Scientist: The target is sigma-70 region 2 from an unclassified Paenibacillus: MNDEQLEHWLDRLAGGDQEAMEEIYRMTRRKVYGTVAVLVSNKEDVNDIVSEIYCQLWRALPGYDRSRPFHFWLNGIVIRQVSSLAPSALETIPSDRQNFPSERRAACGNTG

The starting nanobody, numbered sequentially, is: EVQLVESGGGLVQAGGSLRLSCVASGITISNKRLAWYRQPPGNERDWVATIRSTGIDYADSVKGRFTVSRDNAKNTLYLQMNSLEPEDTATYYCWDIDNRIWGQGTLVTVSS

Co-folded model of the target and the binder:
Amino acid sequence: MNDEQLEHWLDRLAGGDQEAMEEIYRMTRRKVYGTVAVLVSNKEDVNDIVSEIYCQLWRALPGYDRSRPFHFWLNGIVIRQVSSLAPSALETIPSDRQNFPSERRAACGNTG
Amino acid sequence: EVQLVESGGGLVQAGGSLRLSCVASGITISNKRLAWYRQPPGNERDWVATIRSTGIDYADSVKGRFTVSRDNAKNTLYLQMNSLEPEDTATYYCWDIDNRIWGQGTLVTVSS
Repeated sequence: MNDEQLEHWLDRLAGGDQEAMEEIYRMTRRKVYGTVAVLVSNKEDVNDIVSEIYCQLWRALPGYDRSRPFHFWLNGIVIRQVSSLAPSALETIPSDRQNFPSERRAACGNTG
Repeated sequence: EVQLVESGGGLVQAGGSLRLSCVASGITISNKRLAWYRQPPGNERDWVATIRSTGIDYADSVKGRFTVSRDNAKNTLYLQMNSLEPEDTATYYCWDIDNRIWGQGTLVTVSS
């Protein structure tokens, strides 16, 4: 990953540039998806978990300390989100007894 | 208190040149992340260029025509604008990325 290009888009995000979020997503998505896919047993959950990770990332970016390496900070968000999964999301329940809870798209803009 | 004051705007004919200044107070500008933005009349603010300790990035629309520099002794960031086009007409703003401080802007009008 090119750290100079990432610094460029982080700077533009701070200036309110609308395309910066998409570009940061494009630069980070392969590593984020790869990490989640390795850590999560149910592949069907990966997209929802990644969506929540980016929702948390966008909420947290205004407070990101630029003296910390971005990759360590992002990885902390990824690990926290995966670790917050209910143990049942990492355990297989026989399908004849129960449907999985319906996935909900993460709303990055909660109330407030 | 950090303040940024832009100057050097004015009316110039297409093909002409203009140098904008951004004088900083409350910070030393050496090694700081600073940017130029512009807002065309009736439009959203657009990124122009960013200067960091590691280098300078330019929007594609201004590459080869605009040059950013800084003079640490005068605590001043410059934007040298050459080969100006009517599409460069805008209010130009200096932006301190880390302190999130905008200047008040200086108007550049390019007539054909």

Colleague: All structures and binding outcomes here are computed predictions, not assay measurements.

Scientist: What does mutating the nanobody's Ile97 to Leu do?

Colleague: Ile97, in CDR3, rests against target Asp11. The mutation is expected to hurt. No reliable binding pose emerges, and since both residues are hydrophobic and equally sized, branching may matter.

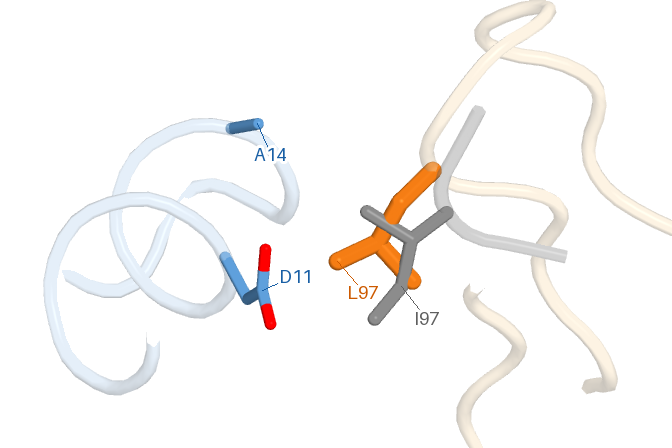
Ile97 to Leu near target Asp11 and Ala14, with the old side chain gray, the new orange and target residues blue. These views use one predicted model apiece and draw its polar contacts as dashes; the discussion ignores those that don't recur across predictions.

Scientist: What about Ile97 to Leu with Arg52 to Pro and Asp98 to Phe?

Colleague: Ile97 touches target Asp11, CDR2's Arg52 forms a salt bridge with it, and Asp98 has no consistent partner. By the model, this candidate is less likely to bind. Its placement is uncertain; losing the bridge may contribute, though Leu97 is unfavorable even alone.

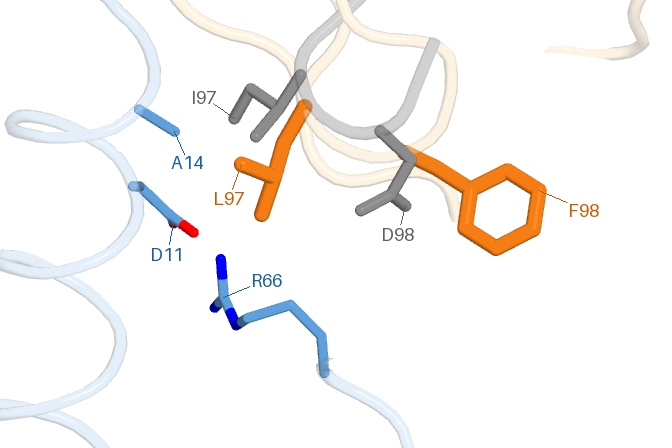
Ile97 to Leu and Asp98 to Phe near target Asp11, Ala14 and Arg66.

Scientist: And Arg33 to Leu, in CDR1?

Colleague: Arg33 pairs with target Asp11 but sits near the target's similarly charged Arg66. A weaker binder is expected, with no clear pose. The attraction probably outweighs the repulsion, and leucine removes both.

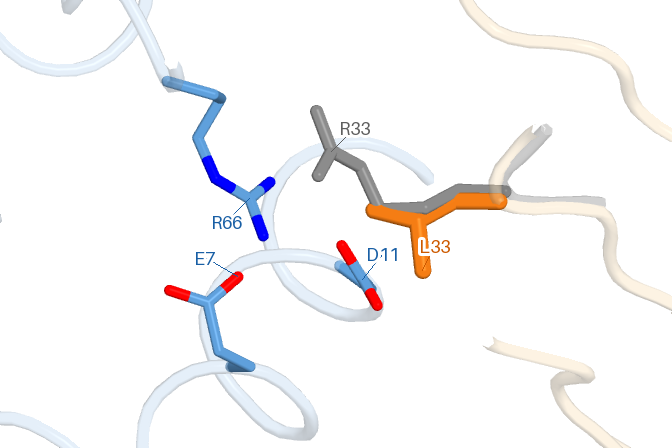
Arg33 to Leu, overlaid on the earlier pose, near target Glu7, Asp11 and Arg66.

Scientist: How about Arg33 to Gln with Asp57 to Glu?

Colleague: Arg33 bridges to target Asp11, while CDR2's Asp57 grazes target His8. The pair is expected to hurt. The complex is unresolved, perhaps because neutral glutamine cannot form a salt bridge.

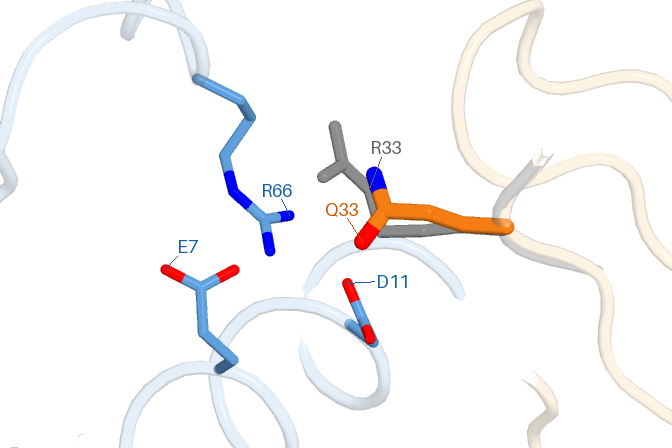
Arg33 to Gln, overlaid on the earlier pose, near target Glu7, Asp11 and Arg66.

Scientist: What about Thr50 to Leu, Asp57 to Glu and Ile97 to Ser?

Colleague: Thr50, in CDR2, brushes target Asp11, Asp57 grazes target His8, and Ile97 leans on Asp11. This candidate is expected to be a stronger binder, and all three mutations carry forward. Leu50 lies against target His8, Asp11 and Arg12, Glu57 contacts and hydrogen-bonds to His8, and Ser97 skims target Ala14. Framework Asp46 gains a salt bridge with target Arg12, though it nears the target's negative Asp17. The longer side chains at 50 and 57 may reach the helix better, but neither is isolated.

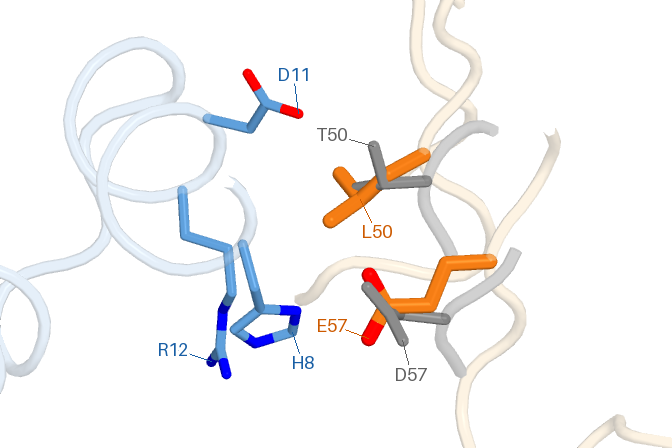
Thr50 to Leu and Asp57 to Glu near target His8, Asp11 and Arg12.

Scientist: From there, Arg33 to Asn, Arg52 to Glu and Glu57 to Asp?

Colleague: Arg33 now lies against target Arg66, Arg52 pairs with target Asp11, and Glu57 hydrogen-bonds to target His8. Binding is far less likely, by the model, and no dependable pose appears. Glu52 may repel Asp11, and the shorter Asp57 may miss His8.

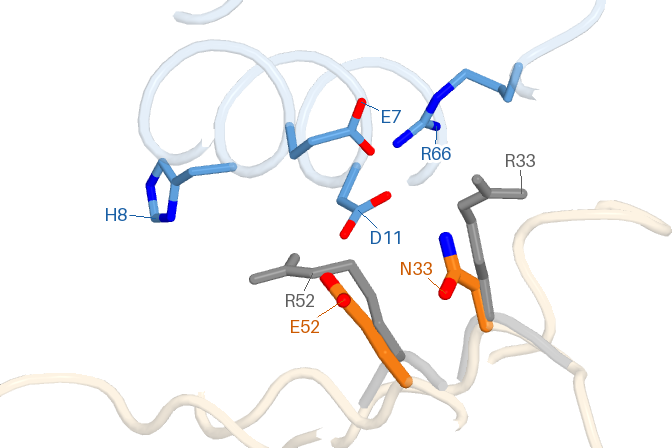
Arg52 to Glu and Arg33 to Asn, overlaid on the earlier pose, near target Glu7, His8, Asp11 and Arg66.

Scientist: What does Trp95 to Leu do?

Colleague: This CDR3 tryptophan covers target Ala14 and Gly15. The mutation is expected to hurt badly, leaving the placement uncertain. In this particular sequence, the ring's cover over those small residues may be hard to spare.

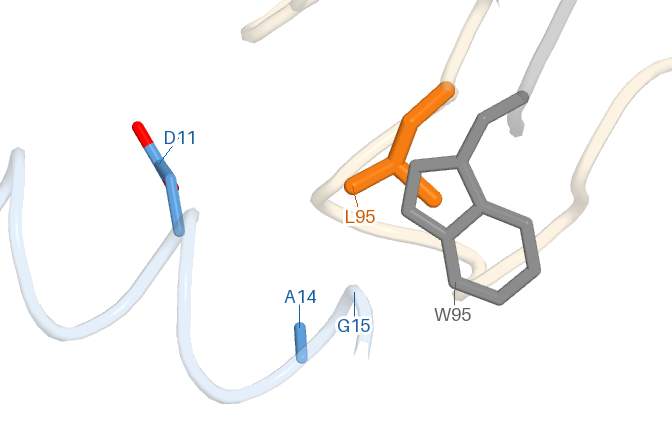
Trp95 to Leu near target Asp11, Ala14 and Gly15.

Scientist: And Arg100 to Glu?

Colleague: Arg100, in CDR3, rests on target Pro62. A much weaker binder is expected, without a settled pose. Shortening the side chain or reversing its charge could be responsible.

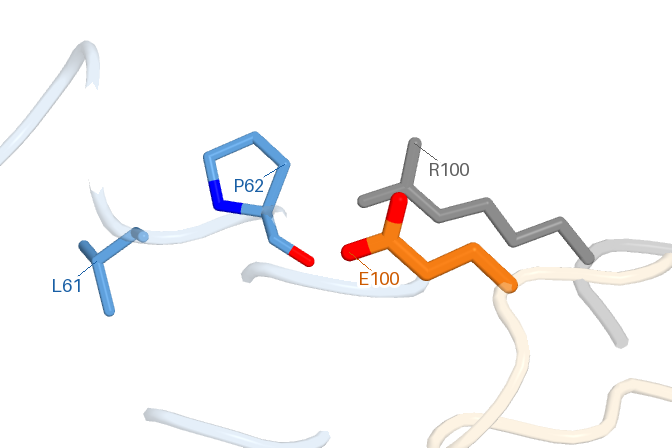
Arg100 to Glu near target Leu61 and Pro62.

Scientist: How about Leu50 to Gln with Trp95 to Ile?

Colleague: Leu50 contacts target His8, Asp11 and Arg12; Trp95 covers target Ala14 and Gly15. The model finds this candidate far less likely to bind and cannot place it reliably. Nonpolar contact plausibly suffers at both sites.

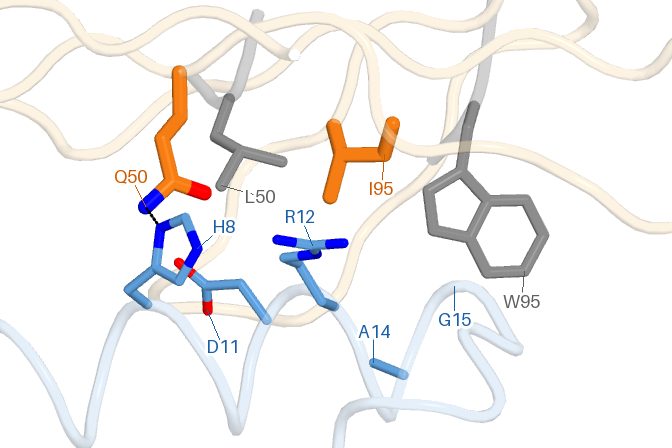
Leu50 to Gln and Trp95 to Ile near target His8, Asp11, Arg12, Ala14 and Gly15.

Scientist: What about Gly55 to Asn with Trp95 to Leu?

Colleague: Gly55, in CDR2, has no regular partner, and Trp95 covers target Ala14 and Gly15. Together the mutations are expected to help, and both join the best design so far. Asn55 also lacks a partner, and Leu95 only brushes those two residues. Framework Tyr37 gains a hydrogen bond to target Asp17, while Asp46 loses its bridge to target Arg12. Since Leu95 alone is unfavorable, Asn55 makes the difference here, but its contacts don't explain how.

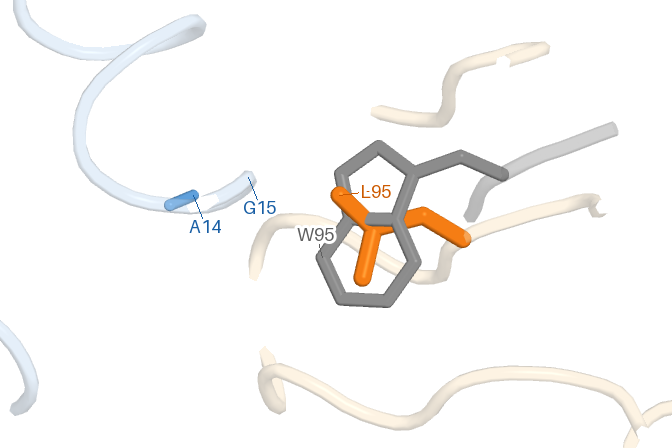
Trp95 to Leu near target Ala14 and Gly15.

Scientist: Next, Glu57 to His and Ser97 to Tyr?

Colleague: Glu57 hydrogen-bonds to target His8, and Ser97 skims target Asp11 and Ala14. This is expected to be a far weaker binder. No clear pose emerges; histidine may lose the bond, and tyrosine may crowd the helix.

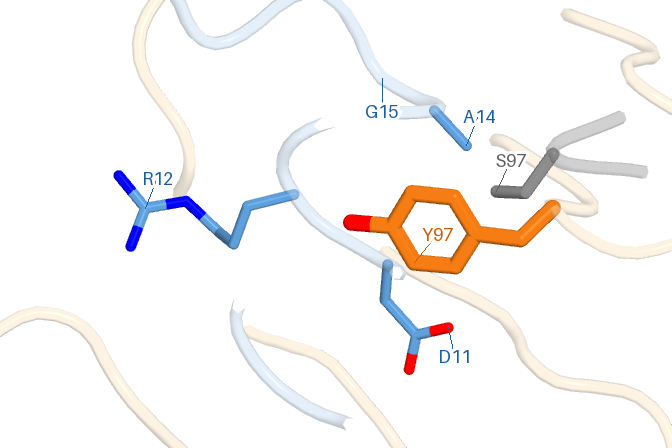
Ser97 to Tyr near target Asp11, Arg12, Ala14 and Gly15.

Scientist: And Arg33 to Gln, Arg52 to Ser and Ser97 to Gly?

Colleague: Arg33 now bridges to target Glu7 and touches target Arg66, Arg52 pairs with target Asp11, and Ser97 grazes the helix. These are expected to hurt greatly. The arrangement is uncertain, probably because both target acids lose their positive partners.

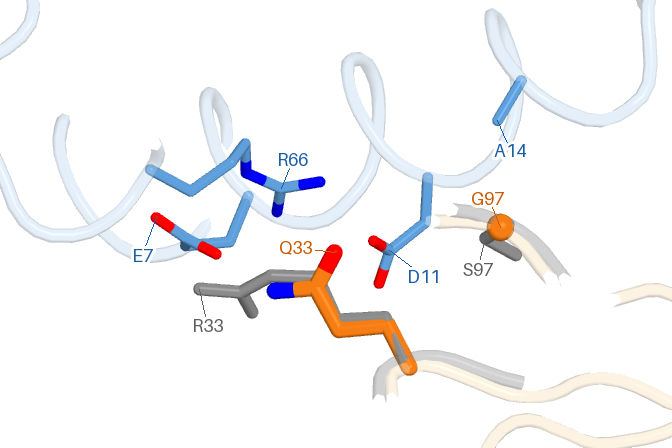
Arg33 to Gln and Ser97 to Gly, overlaid on the earlier pose, near target Glu7, Asp11, Ala14 and Arg66.

Scientist: What about Arg33 to Tyr with Arg100 to Asn?

Colleague: Arg33 meets target Glu7 and Arg66, while Arg100 lies along target Ala14 and Pro62. By the model, binding becomes much less likely, with no trustworthy pose. Tyrosine cannot keep the salt bridge, and asparagine may be too short.

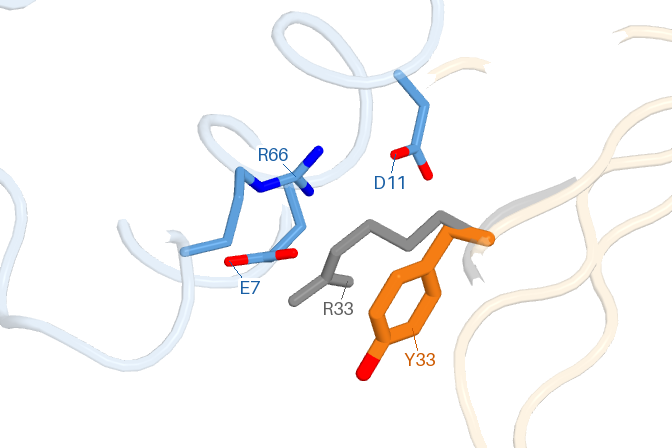
Arg33 to Tyr, overlaid on the earlier pose, near target Glu7, Asp11 and Arg66.

Scientist: How about Glu57 to Lys, Leu95 to Val and Arg100 to Gly?

Colleague: Glu57 bonds to target His8, Leu95 brushes target Ala14 and Gly15, and Arg100 contacts target Ala14 and Pro62. A far weaker binder is expected, its position unresolved. Lysine may suit His8 poorly, while the smaller residues offer less contact surface.

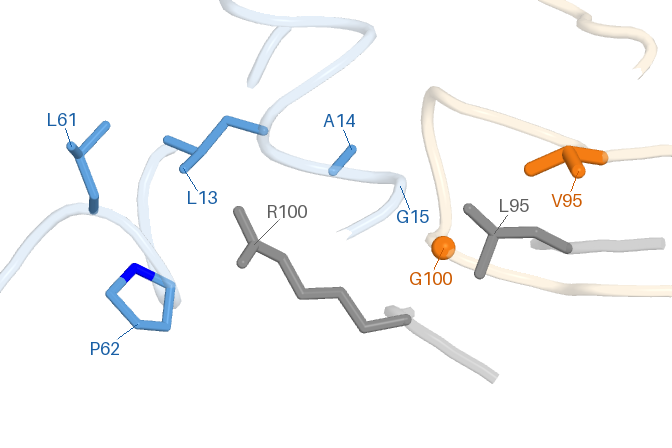
Arg100 to Gly and Leu95 to Val near target Ala14, Gly15 and Pro62.

Scientist: What does Ser97 to Ile do?

Colleague: Ser97 only skims target Asp11 and Ala14. Restoring isoleucine is expected to help, and it carries forward. Ile97 sits against Asp11, and framework Glu44 gains a hydrogen bond to target Gln18. Isoleucine probably fills space that serine leaves open, suggesting the earlier triple mutation helps despite Ser97.

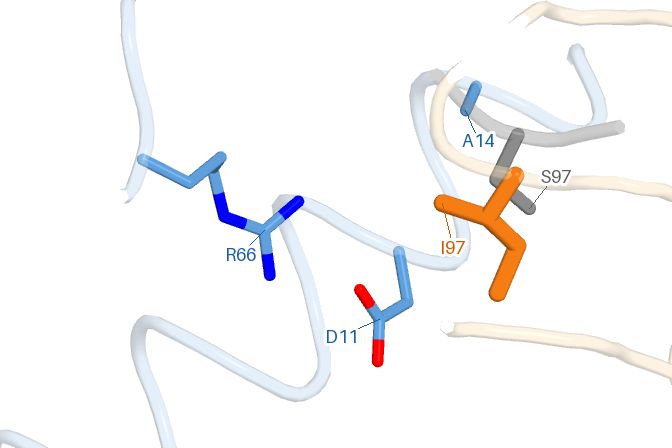
Ser97 to Ile near target Asp11, Ala14 and Arg66.

Scientist: And Glu57 to Leu with Leu95 to Glu?

Colleague: Glu57 hydrogen-bonds to target His8, and Leu95 lightly touches target Ala14 and Gly15. The pair is expected to hurt severely, giving no reliable pose. Leucine cannot make that bond, and Glu95 may bury an unpaired charge.

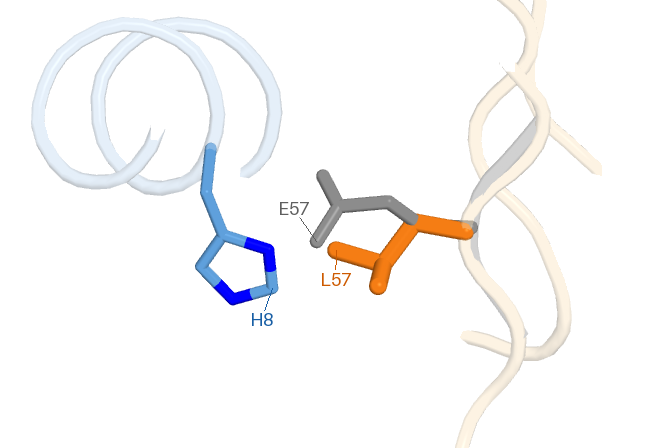
Glu57 to Leu, overlaid on the earlier pose, near target His8.

Scientist: What about Arg33 to Gln alone?

Colleague: Arg33 pairs with target Glu7 and rests against target Arg66. This candidate is much less likely to bind, by the model, and its placement is unclear. Polarity alone seems unable to replace arginine's charge and reach.

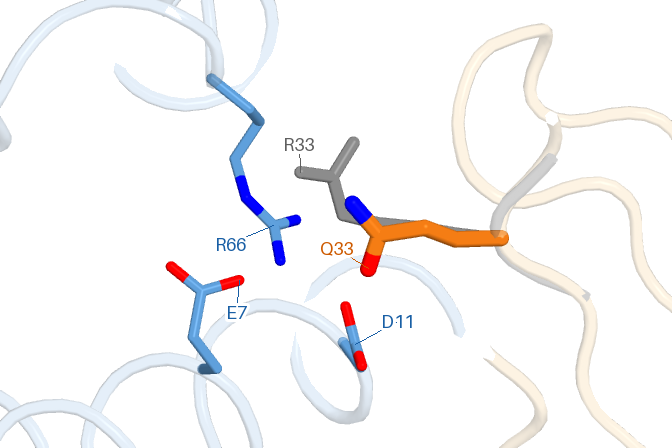
Arg33 to Gln, overlaid on the earlier pose, near target Glu7, Asp11 and Arg66.

Scientist: And Ile97 to Leu, Asp98 to Val and Arg100 to Ile?

Colleague: Ile97 contacts target Asp11, Asp98 grazes target Arg66, and Arg100 spans target Ala14 and Pro62. A weaker binder is expected. Leu97 still meets Asp11, Val98 brushes Pro62, and Ile100 keeps only Ala14. Although the nanobody's Arg33 gains a bridge to Asp11, reduced contact with Pro62 or altered branching at 97 may outweigh it.

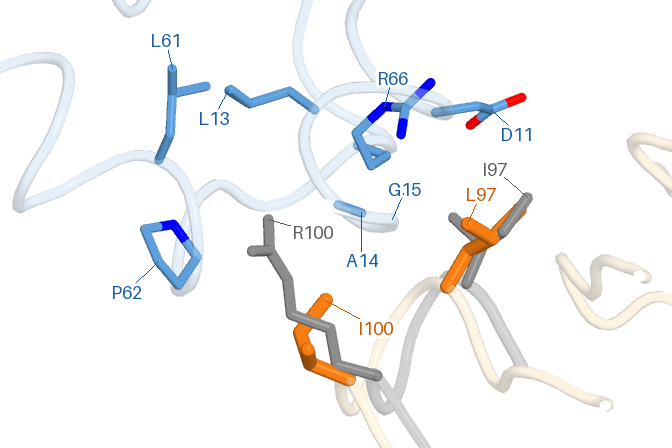
Ile97 to Leu and Arg100 to Ile near target Asp11, Ala14, Pro62 and Arg66.

Scientist: Which design is best overall?

Colleague: The one carrying Thr50 to Leu, Gly55 to Asn, Asp57 to Glu and Trp95 to Leu. It is expected to be a far stronger binder than the start, with moderate confidence in its interface: EVQLVESGGGLVQAGGSLRLSCVASGITISNKRLAWYRQPPGNERDWVALIRSTNIEYADSVKGRFTVSRDNAKNTLYLQMNSLEPEDTATYYCLDIDNRIWGQGTLVTVSS

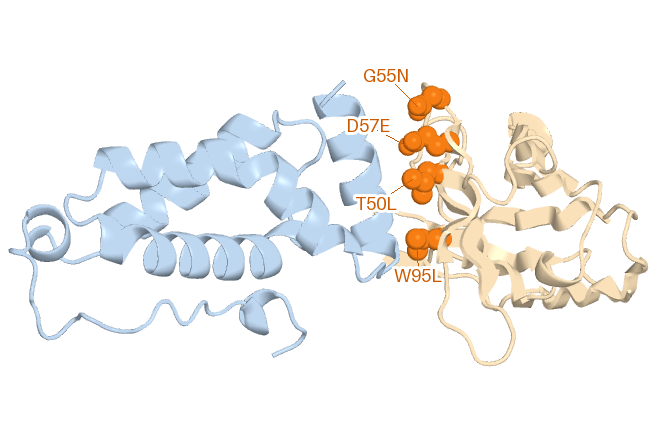
The final complex, target pale blue and nanobody pale orange, with side chains that differ from the start as orange spheres.

Scientist: What does this target want from a binder?

Colleague: The predictions favor long, positive side chains, Arg33 and Arg52, facing target Glu7 and Asp11. They favor hydrophobic Leu50 across target His8, Asp11 and Arg12, Glu57 reaching His8 with a hydrogen bond, Ile97 against Asp11, and a long Arg100 across target Ala14 and Pro62. Framework aromatics complete the surface, with Trp47 on target His8 and Arg12, and Tyr37 and Trp102 on target Gly15, while Tyr37 and Glu44 hydrogen-bond to target Asp17 and Gln18.

They disfavor replacing Arg33, making position 100 acidic, and putting leucine or serine at 97. Combinations that remove Arg52 or Glu57 also fare poorly, and Leu95 is favored only alongside Asn55.